The target was a MazG nucleotide pyrophosphohydrolase domain-containing protein from Eubacteriales, possibly a single domain of it, and the binder was a nanobody. Every structure and binding outcome described here was computed, not measured.

Target sequence: MEIRELVQKAHTNAREKGFWQDYDRALDLQNENNAIATRLMLIVSELSEALEALRKDDLDNFQEELADTAIRLADLSGGLGIDLEIEIIKKMEKNQNRPYKHGKQF

Starting nanobody: QVQLQESGGGLVQPGGSLRLSCAASGSISSFNAVGWYRQPPGKQREWVATILSYGMLLYADSVKGRFAISRDNAKNTVYLQMNDLKPEDTAVYYCNARLIGSSSWGQGTQVTVSS

Structure prediction before any mutation:
Amino acid sequence: MEIRELVQKAHTNAREKGFWQDYDRALDLQNENNAIATRLMLIVSELSEALEALRKDDLDNFQEELADTAIRLADLSGGLGIDLEIEIIKKMEKNQNRPYKHGKQF
Amino acid sequence: QVQLQESGGGLVQPGGSLRLSCAASGSISSFNAVGWYRQPPGKQREWVATILSYGMLLYADSVKGRFAISRDNAKNTVYLQMNDLKPEDTAVYYCNARLIGSSSWGQGTQVTVSS
Repeated sequence: MEIRELVQKAHTNAREKGFWQDYDRALDLQNENNAIATRLMLIVSELSEALEALRKDDLDNFQEELADTAIRLADLSGGLGIDLEIEIIKKMEKNQNRPYKHGKQF
Repeated sequence: QVQLQESGGGLVQPGGSLRLSCAASGSISSFNAVGWYRQPPGKQREWVATILSYGMLLYADSVKGRFAISRDNAKNTVYLQMNDLKPEDTAVYYCNARLIGSSSWGQGTQVTVSS
């Protein structure tokens, strides 16, 4: 599955299930940043659940939470009209050209 | 802010076709997404179709296979070709052009599907 296909499928499913109605109403009020911020925090929530699964040695749930994280990120990218695939390609090329650690421990 | 103007609405019989246009006062290609929304009588505005900046097309299930969104960057215009129209497609149709964190609405164009 290509990243663009993931974005299309994730976002289409999210719209079909009604998960973007708050964003669409916020467009009407020109106040969509709160809906974007909520989705950023829901992505963080999935990562927190993955951390908790690791702490409990629940490897099946850990893998599921990583998949949930990827789906939420793809959905958000689709809703905002971001070409996530090209952004990833550009960033990976930039990372390959970086000096060793570029002055940072991690 | 870009100004958006919809046109092409009208009265049509069931099974008929209409093509809506959304003309922008500036570059339509600079937006992350341009979409069509509709407000049926007595209901909330609902999403219909979107064209993303990189050309991906998204459709609501209720219009998939019947409606086609397209873009002409040279004319700064987005189109919605509506085929096999049904009475439930009756609504005011709005165009929305989006950047991350902001958007602009058109004034709307009435589509009425009635025998």

Residues are numbered sequentially along each chain, with no antibody scheme. The starting design sat against a largely helical surface and the target's Gly81–Asp83 loop. CDR1 touched that loop, CDR2 spanned it and the target's Arg4 and Gln8, and CDR3 reached the target's Tyr23, Leu27, Glu32 and Ile82. The framework also took part, with binder Arg45 forming a salt bridge to target Asp28.

## Round 1: position 98

Arg98→Gln in CDR3 was predicted to strengthen binding greatly. The arginine had rested against the target's Tyr23 and Leu27, with its positive charge near target Arg15. Glutamine kept the Leu27 contact and hydrogen-bonded to Tyr23, so a neutral, polar side chain probably helped by relieving repulsion while still reaching the tyrosine. This became the working design.

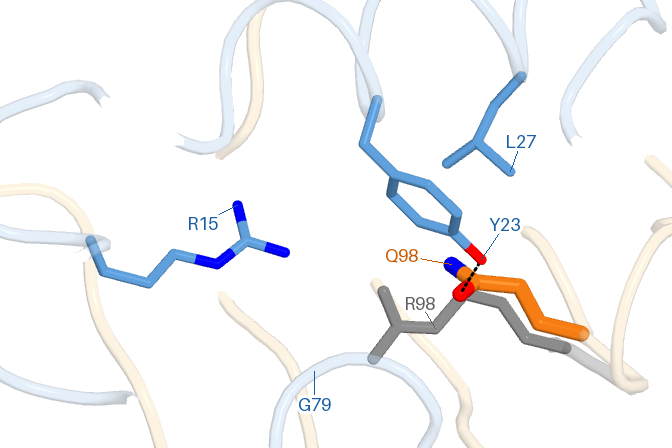
Arg98→Gln near target Arg15, Tyr23, Leu27 and Gly79, with the old side chain gray, the new one orange and target residues blue. In every panel, a dashed line is a polar contact in that particular model; the text counts only contacts that most of the models share.

## Round 2: positions 33 and 52

Ala33→Gln in CDR1 and Leu52→Ala in CDR2 together came out ahead in the prediction. Ala33 had made no steady contact, whereas glutamine hydrogen-bonded to the backbone of target Gly79 and Gly81 and lay against Leu80 and Gly81. Position 52 largely withdrew from Gly81, and binder Ser53 lost its hydrogen bond there.

Glycine leaves its backbone accessible to an amide, and the smaller alanine may have made room, but the two contributions were not separated. Both replacements were carried forward.

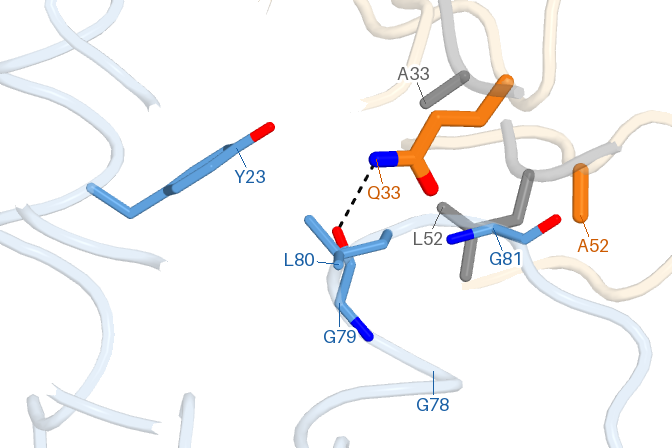
Ala33→Gln and Leu52→Ala beside target Tyr23 and Gly78 through Gly81.

## Round 3: position 58

The predicted effect of Leu58→Phe in CDR2 was positive. Leucine had touched only target His11 in the working design, while phenylalanine also reached Gln8 and Gly78. The broad ring probably covered this helical surface more fully. Phe58 joined the working design.

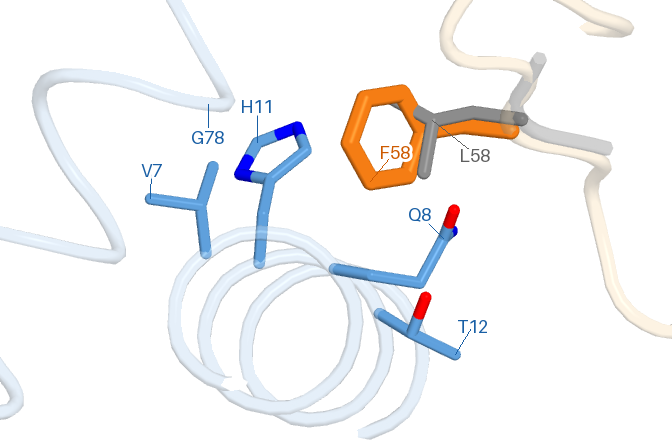
Leu58→Phe with target Gln8, His11 and Gly78.

## Round 4: positions 32 and 58

Asn32→His in CDR1, combined with Phe58→Leu, was predicted to weaken binding. Histidine touched target Gly81 as asparagine had, but leucine gave up Gln8 and Gly78, retaining only His11. Since this reversed round 3, losing the ring was the likelier cause. Neither replacement was kept.

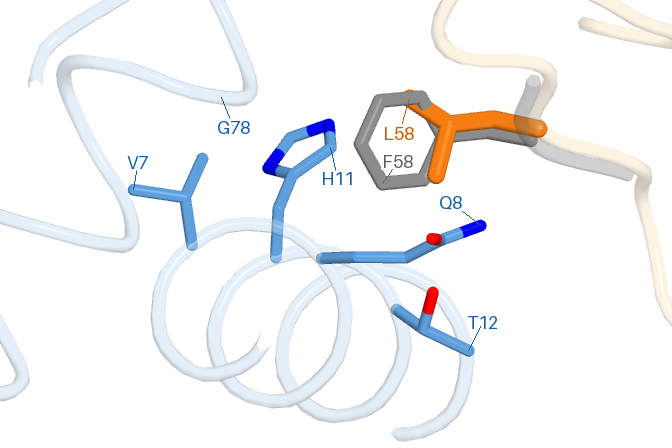
Phe58→Leu with target Gln8, His11 and Gly78.

## Round 5: position 54

Tyr54→Asp in CDR2 left predicted binding about the same. Tyrosine had lain along target Gly81, Ile82 and Asp83 and hydrogen-bonded to the Ile82 backbone. Aspartate touched only Asp83, bringing like charges together. The contacts did not explain why this was tolerated, and Tyr54 stayed.

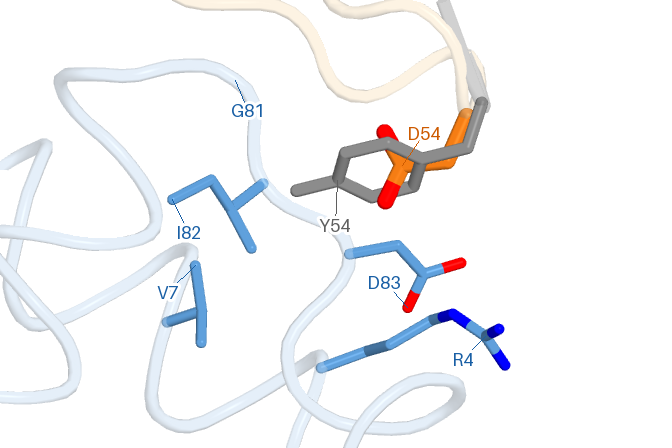
Tyr54→Asp beside target Arg4, Gly81, Ile82 and Asp83.

## Round 6: positions 52 and 98

Restoring two starting residues with Ala52→Leu and Gln98→Arg came out behind in the prediction. Leucine returned to target Gly81, while binder Gln33 lost its contacts with Leu80 and Gly81, which suggested crowding. Arginine still hydrogen-bonded to target Tyr23 and touched Leu27, so that bond alone seemed not to account for glutamine's advantage in round 1. Both reversions were dropped.

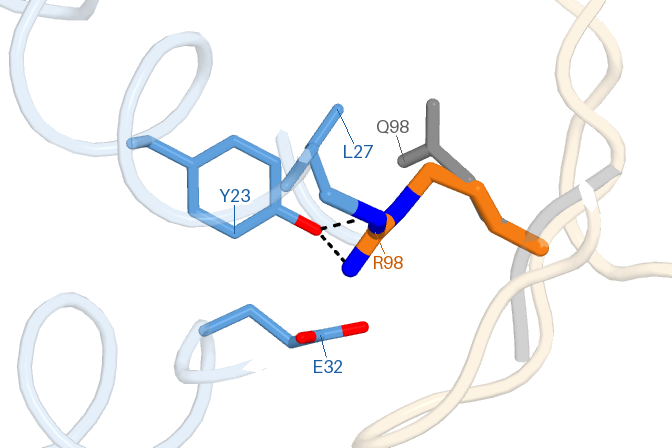
Gln98→Arg with target Tyr23, Leu27 and Glu32.

## Round 7: position 103

Ser103→Arg in CDR3 made no clear difference to predicted binding. Serine's hydrogen bonds to target Glu32 gave way to a salt bridge, with added contacts at Leu27 and Gln30. Binder Trp105 meanwhile lost its hydrogen bond to the Leu27 backbone, so gains and losses may have cancelled. Ser103 remained.

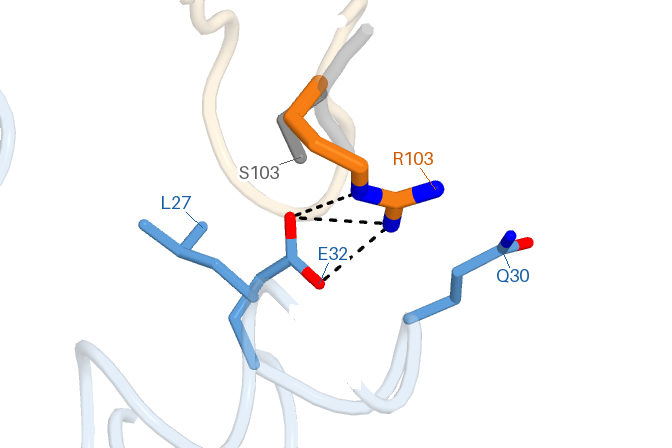
Ser103→Arg with target Leu27, Gln30 and Glu32.

## Round 8: position 53

For Ser53→Pro in CDR2, the predicted effect was negative. Both residues only grazed target Gly81, but binder Gln33 lost its hydrogen bond to that glycine. Proline restricts the backbone and may have disturbed the fit nearby. Serine was retained.

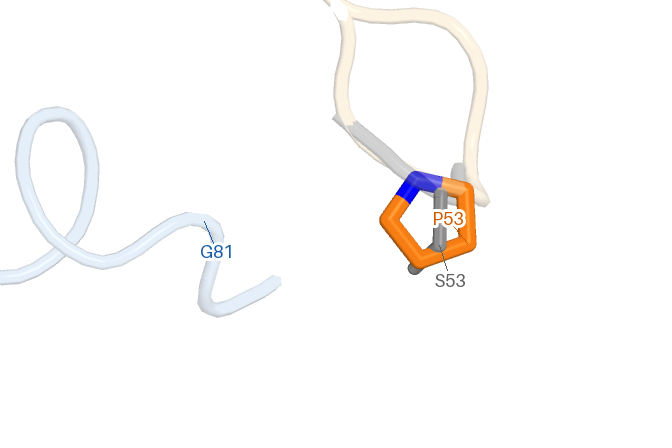
Ser53→Pro near target Gly81.

## Round 9: position 98

Gln98→Val was predicted to weaken binding. Valine hardly reached target Tyr23 or Leu27, and the hydrogen bond to Tyr23 disappeared. It was probably too short and nonpolar for the site, and the working design kept glutamine.

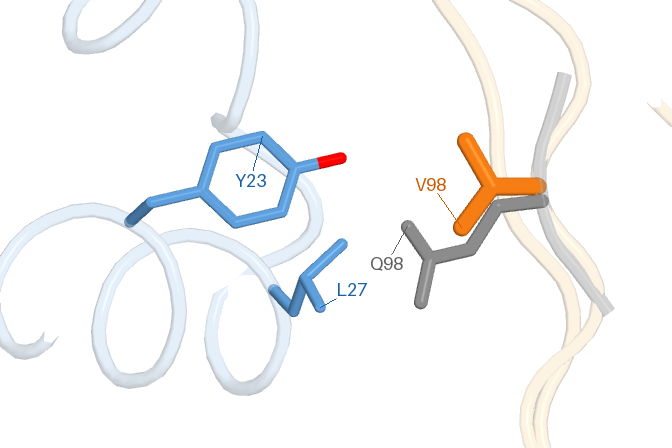
Gln98→Val with target Tyr23 and Leu27.

## Round 10: positions 54 and 100

The pair Tyr54→Arg and Ile100→Gly, the latter in CDR3, fell far behind in the prediction. Arginine formed a salt bridge with target Asp83, but approached the positive Arg4 and lost tyrosine's contacts with Gly81 and Ile82. Glycine gave up isoleucine's hydrophobic contact with Ile82 and only brushed Ile36.

Because Tyr54 had proved replaceable in round 5, losing Ile100 was a plausible cause, though arginine could also have hurt. Neither was adopted.

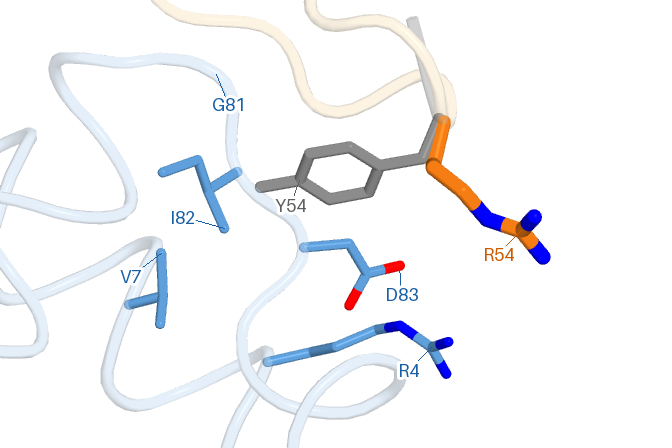
Tyr54→Arg beside target Arg4, Gly81, Ile82 and Asp83.

## Round 11: position 32

With Asn32→Lys, predicted binding was essentially unchanged. Lysine touched target Gly81 just as asparagine had, and its charge found no partner. Asn32 stayed.

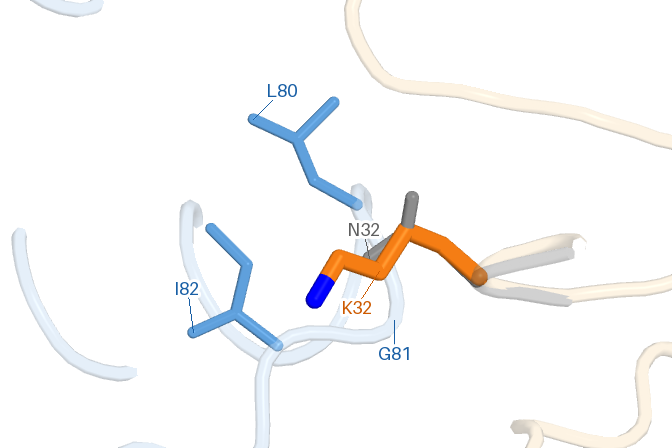
Asn32→Lys near target Leu80, Gly81 and Ile82.

## Round 12: position 57

Leu57→Asn in CDR2 came out level in the prediction. Both residues hydrogen-bonded to target Gln8 through their own backbone, which probably made the side chain unimportant. The working design kept leucine.

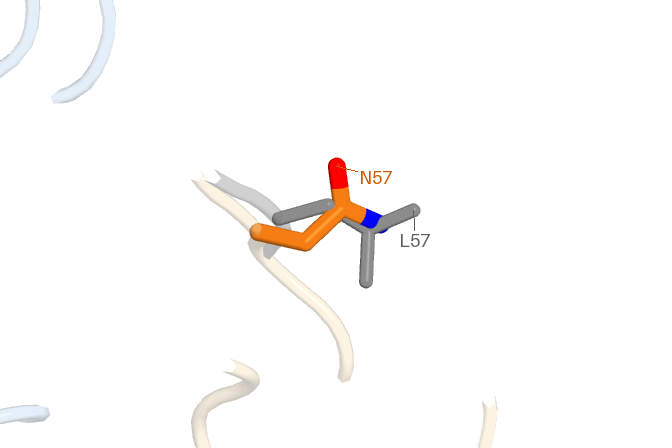
Leu57→Asn, with no target residue close enough to be drawn.

## Round 13: position 32

The predicted effect of Asn32→Phe was neutral. The ring kept the contact with target Gly81 and added one with Ile82, evidently without much benefit. It was not carried forward.

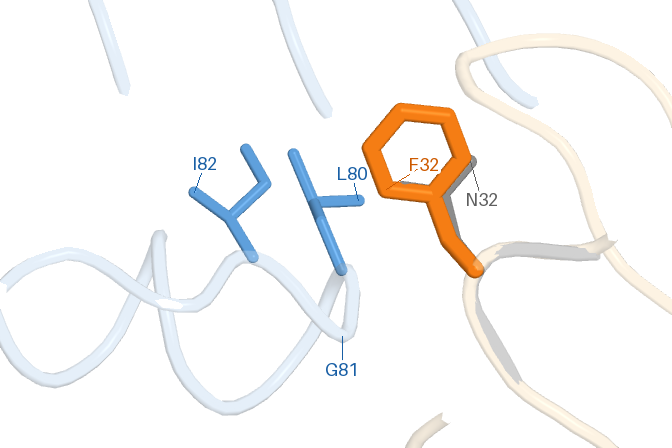
Asn32→Phe near target Leu80, Gly81 and Ile82.

## Round 14: positions 98 and 100

Together, Gln98→Asp and Ile100→Asp were predicted to weaken binding sharply. Asp98 lost the hydrogen bond to target Tyr23 and the contact with Leu27, while Asp100 left Ile82 and made no steady contact. Short, charged side chains probably suited these partly hydrophobic surfaces poorly, although the loss could not be assigned to either alone. Both were discarded.

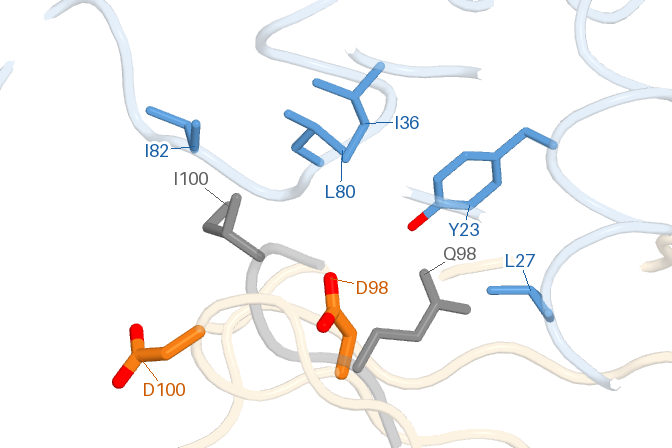
Gln98→Asp and Ile100→Asp among target Tyr23, Leu27, Ile36, Leu80 and Ile82.

## Round 15: positions 58 and 103

Phe58→Gly with Ser103→Gly came out behind in the prediction. Removing the ring erased its contacts with target Gln8, His11 and Gly78, and Gly103 lost serine's hydrogen bonds to Glu32. Either loss, or glycine's added flexibility, could have contributed. The working design stood.

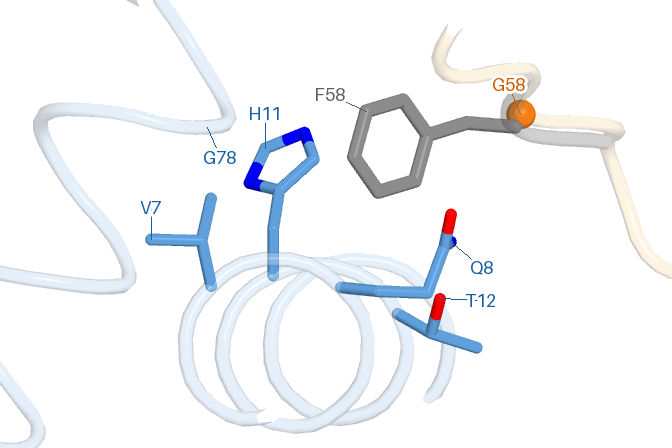
Phe58→Gly with target Gln8, His11 and Gly78.

## Round 16: positions 58 and 98

Phe58→Leu and Gln98→Ile had a strongly negative predicted effect. Leucine touched target His11 and Thr12 but not Gln8 or Gly78. Isoleucine rested against Tyr23 and Leu27 yet could not form a side-chain hydrogen bond, and binder Gln33 lost its bond to Gly81. In light of rounds 3 and 9, both replacements probably contributed, and neither was kept.

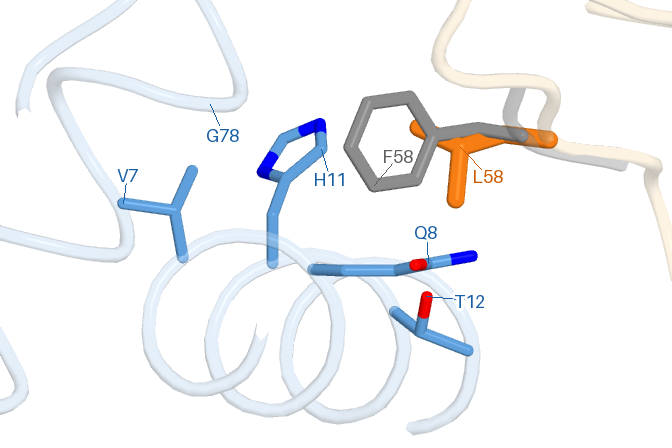
Phe58→Leu with target Gln8, Thr12, His11 and Gly78.

## The final design and the target's preferences

The best design overall was the one from round 3, carrying Ala33→Gln, Leu52→Ala, Leu58→Phe and Arg98→Gln. It was predicted to bind far more strongly than the start, with a confidently modelled interface.

Final nanobody: QVQLQESGGGLVQPGGSLRLSCAASGSISSFNQVGWYRQPPGKQREWVATIASYGMLFYADSVKGRFAISRDNAKNTVYLQMNDLKPEDTAVYYCNAQLIGSSSWGQGTQVTVSS

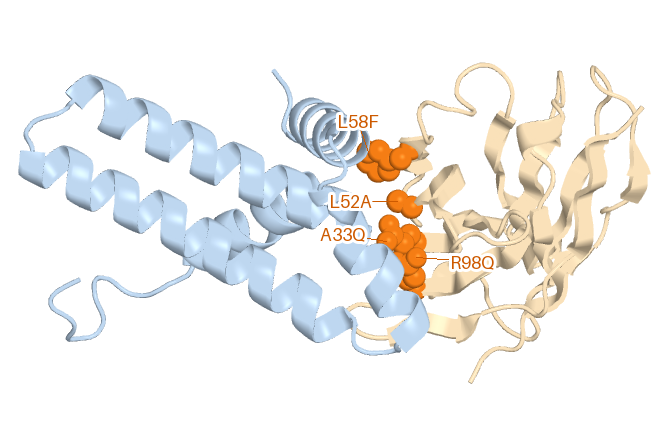
The whole final complex, with the target pale blue, the binder pale orange and side chains that differ from the start as orange spheres.

The predictions favored a neutral, polar glutamine at binder position 98, reaching target Tyr23 without placing a positive charge near Arg15. They also favored an aromatic ring at 58 over target Gln8, His11 and Gly78, and Gln33 paired with a small residue at 52 against the backbone around Gly79 and Gly81. A hydrophobic residue at 100 against target Ile82 appeared worth keeping, though it was never changed alone.

Binder positions 32 and 57 tolerated the single replacements tried, as did 54 with aspartate and 103 with arginine, all without predicted gain. The predictions argued against arginine or valine at 98, a smaller residue at 58 and proline at 53. Less certainly, since they were tested only in pairs, they disfavored aspartate or isoleucine at 98 and glycine or aspartate at 100.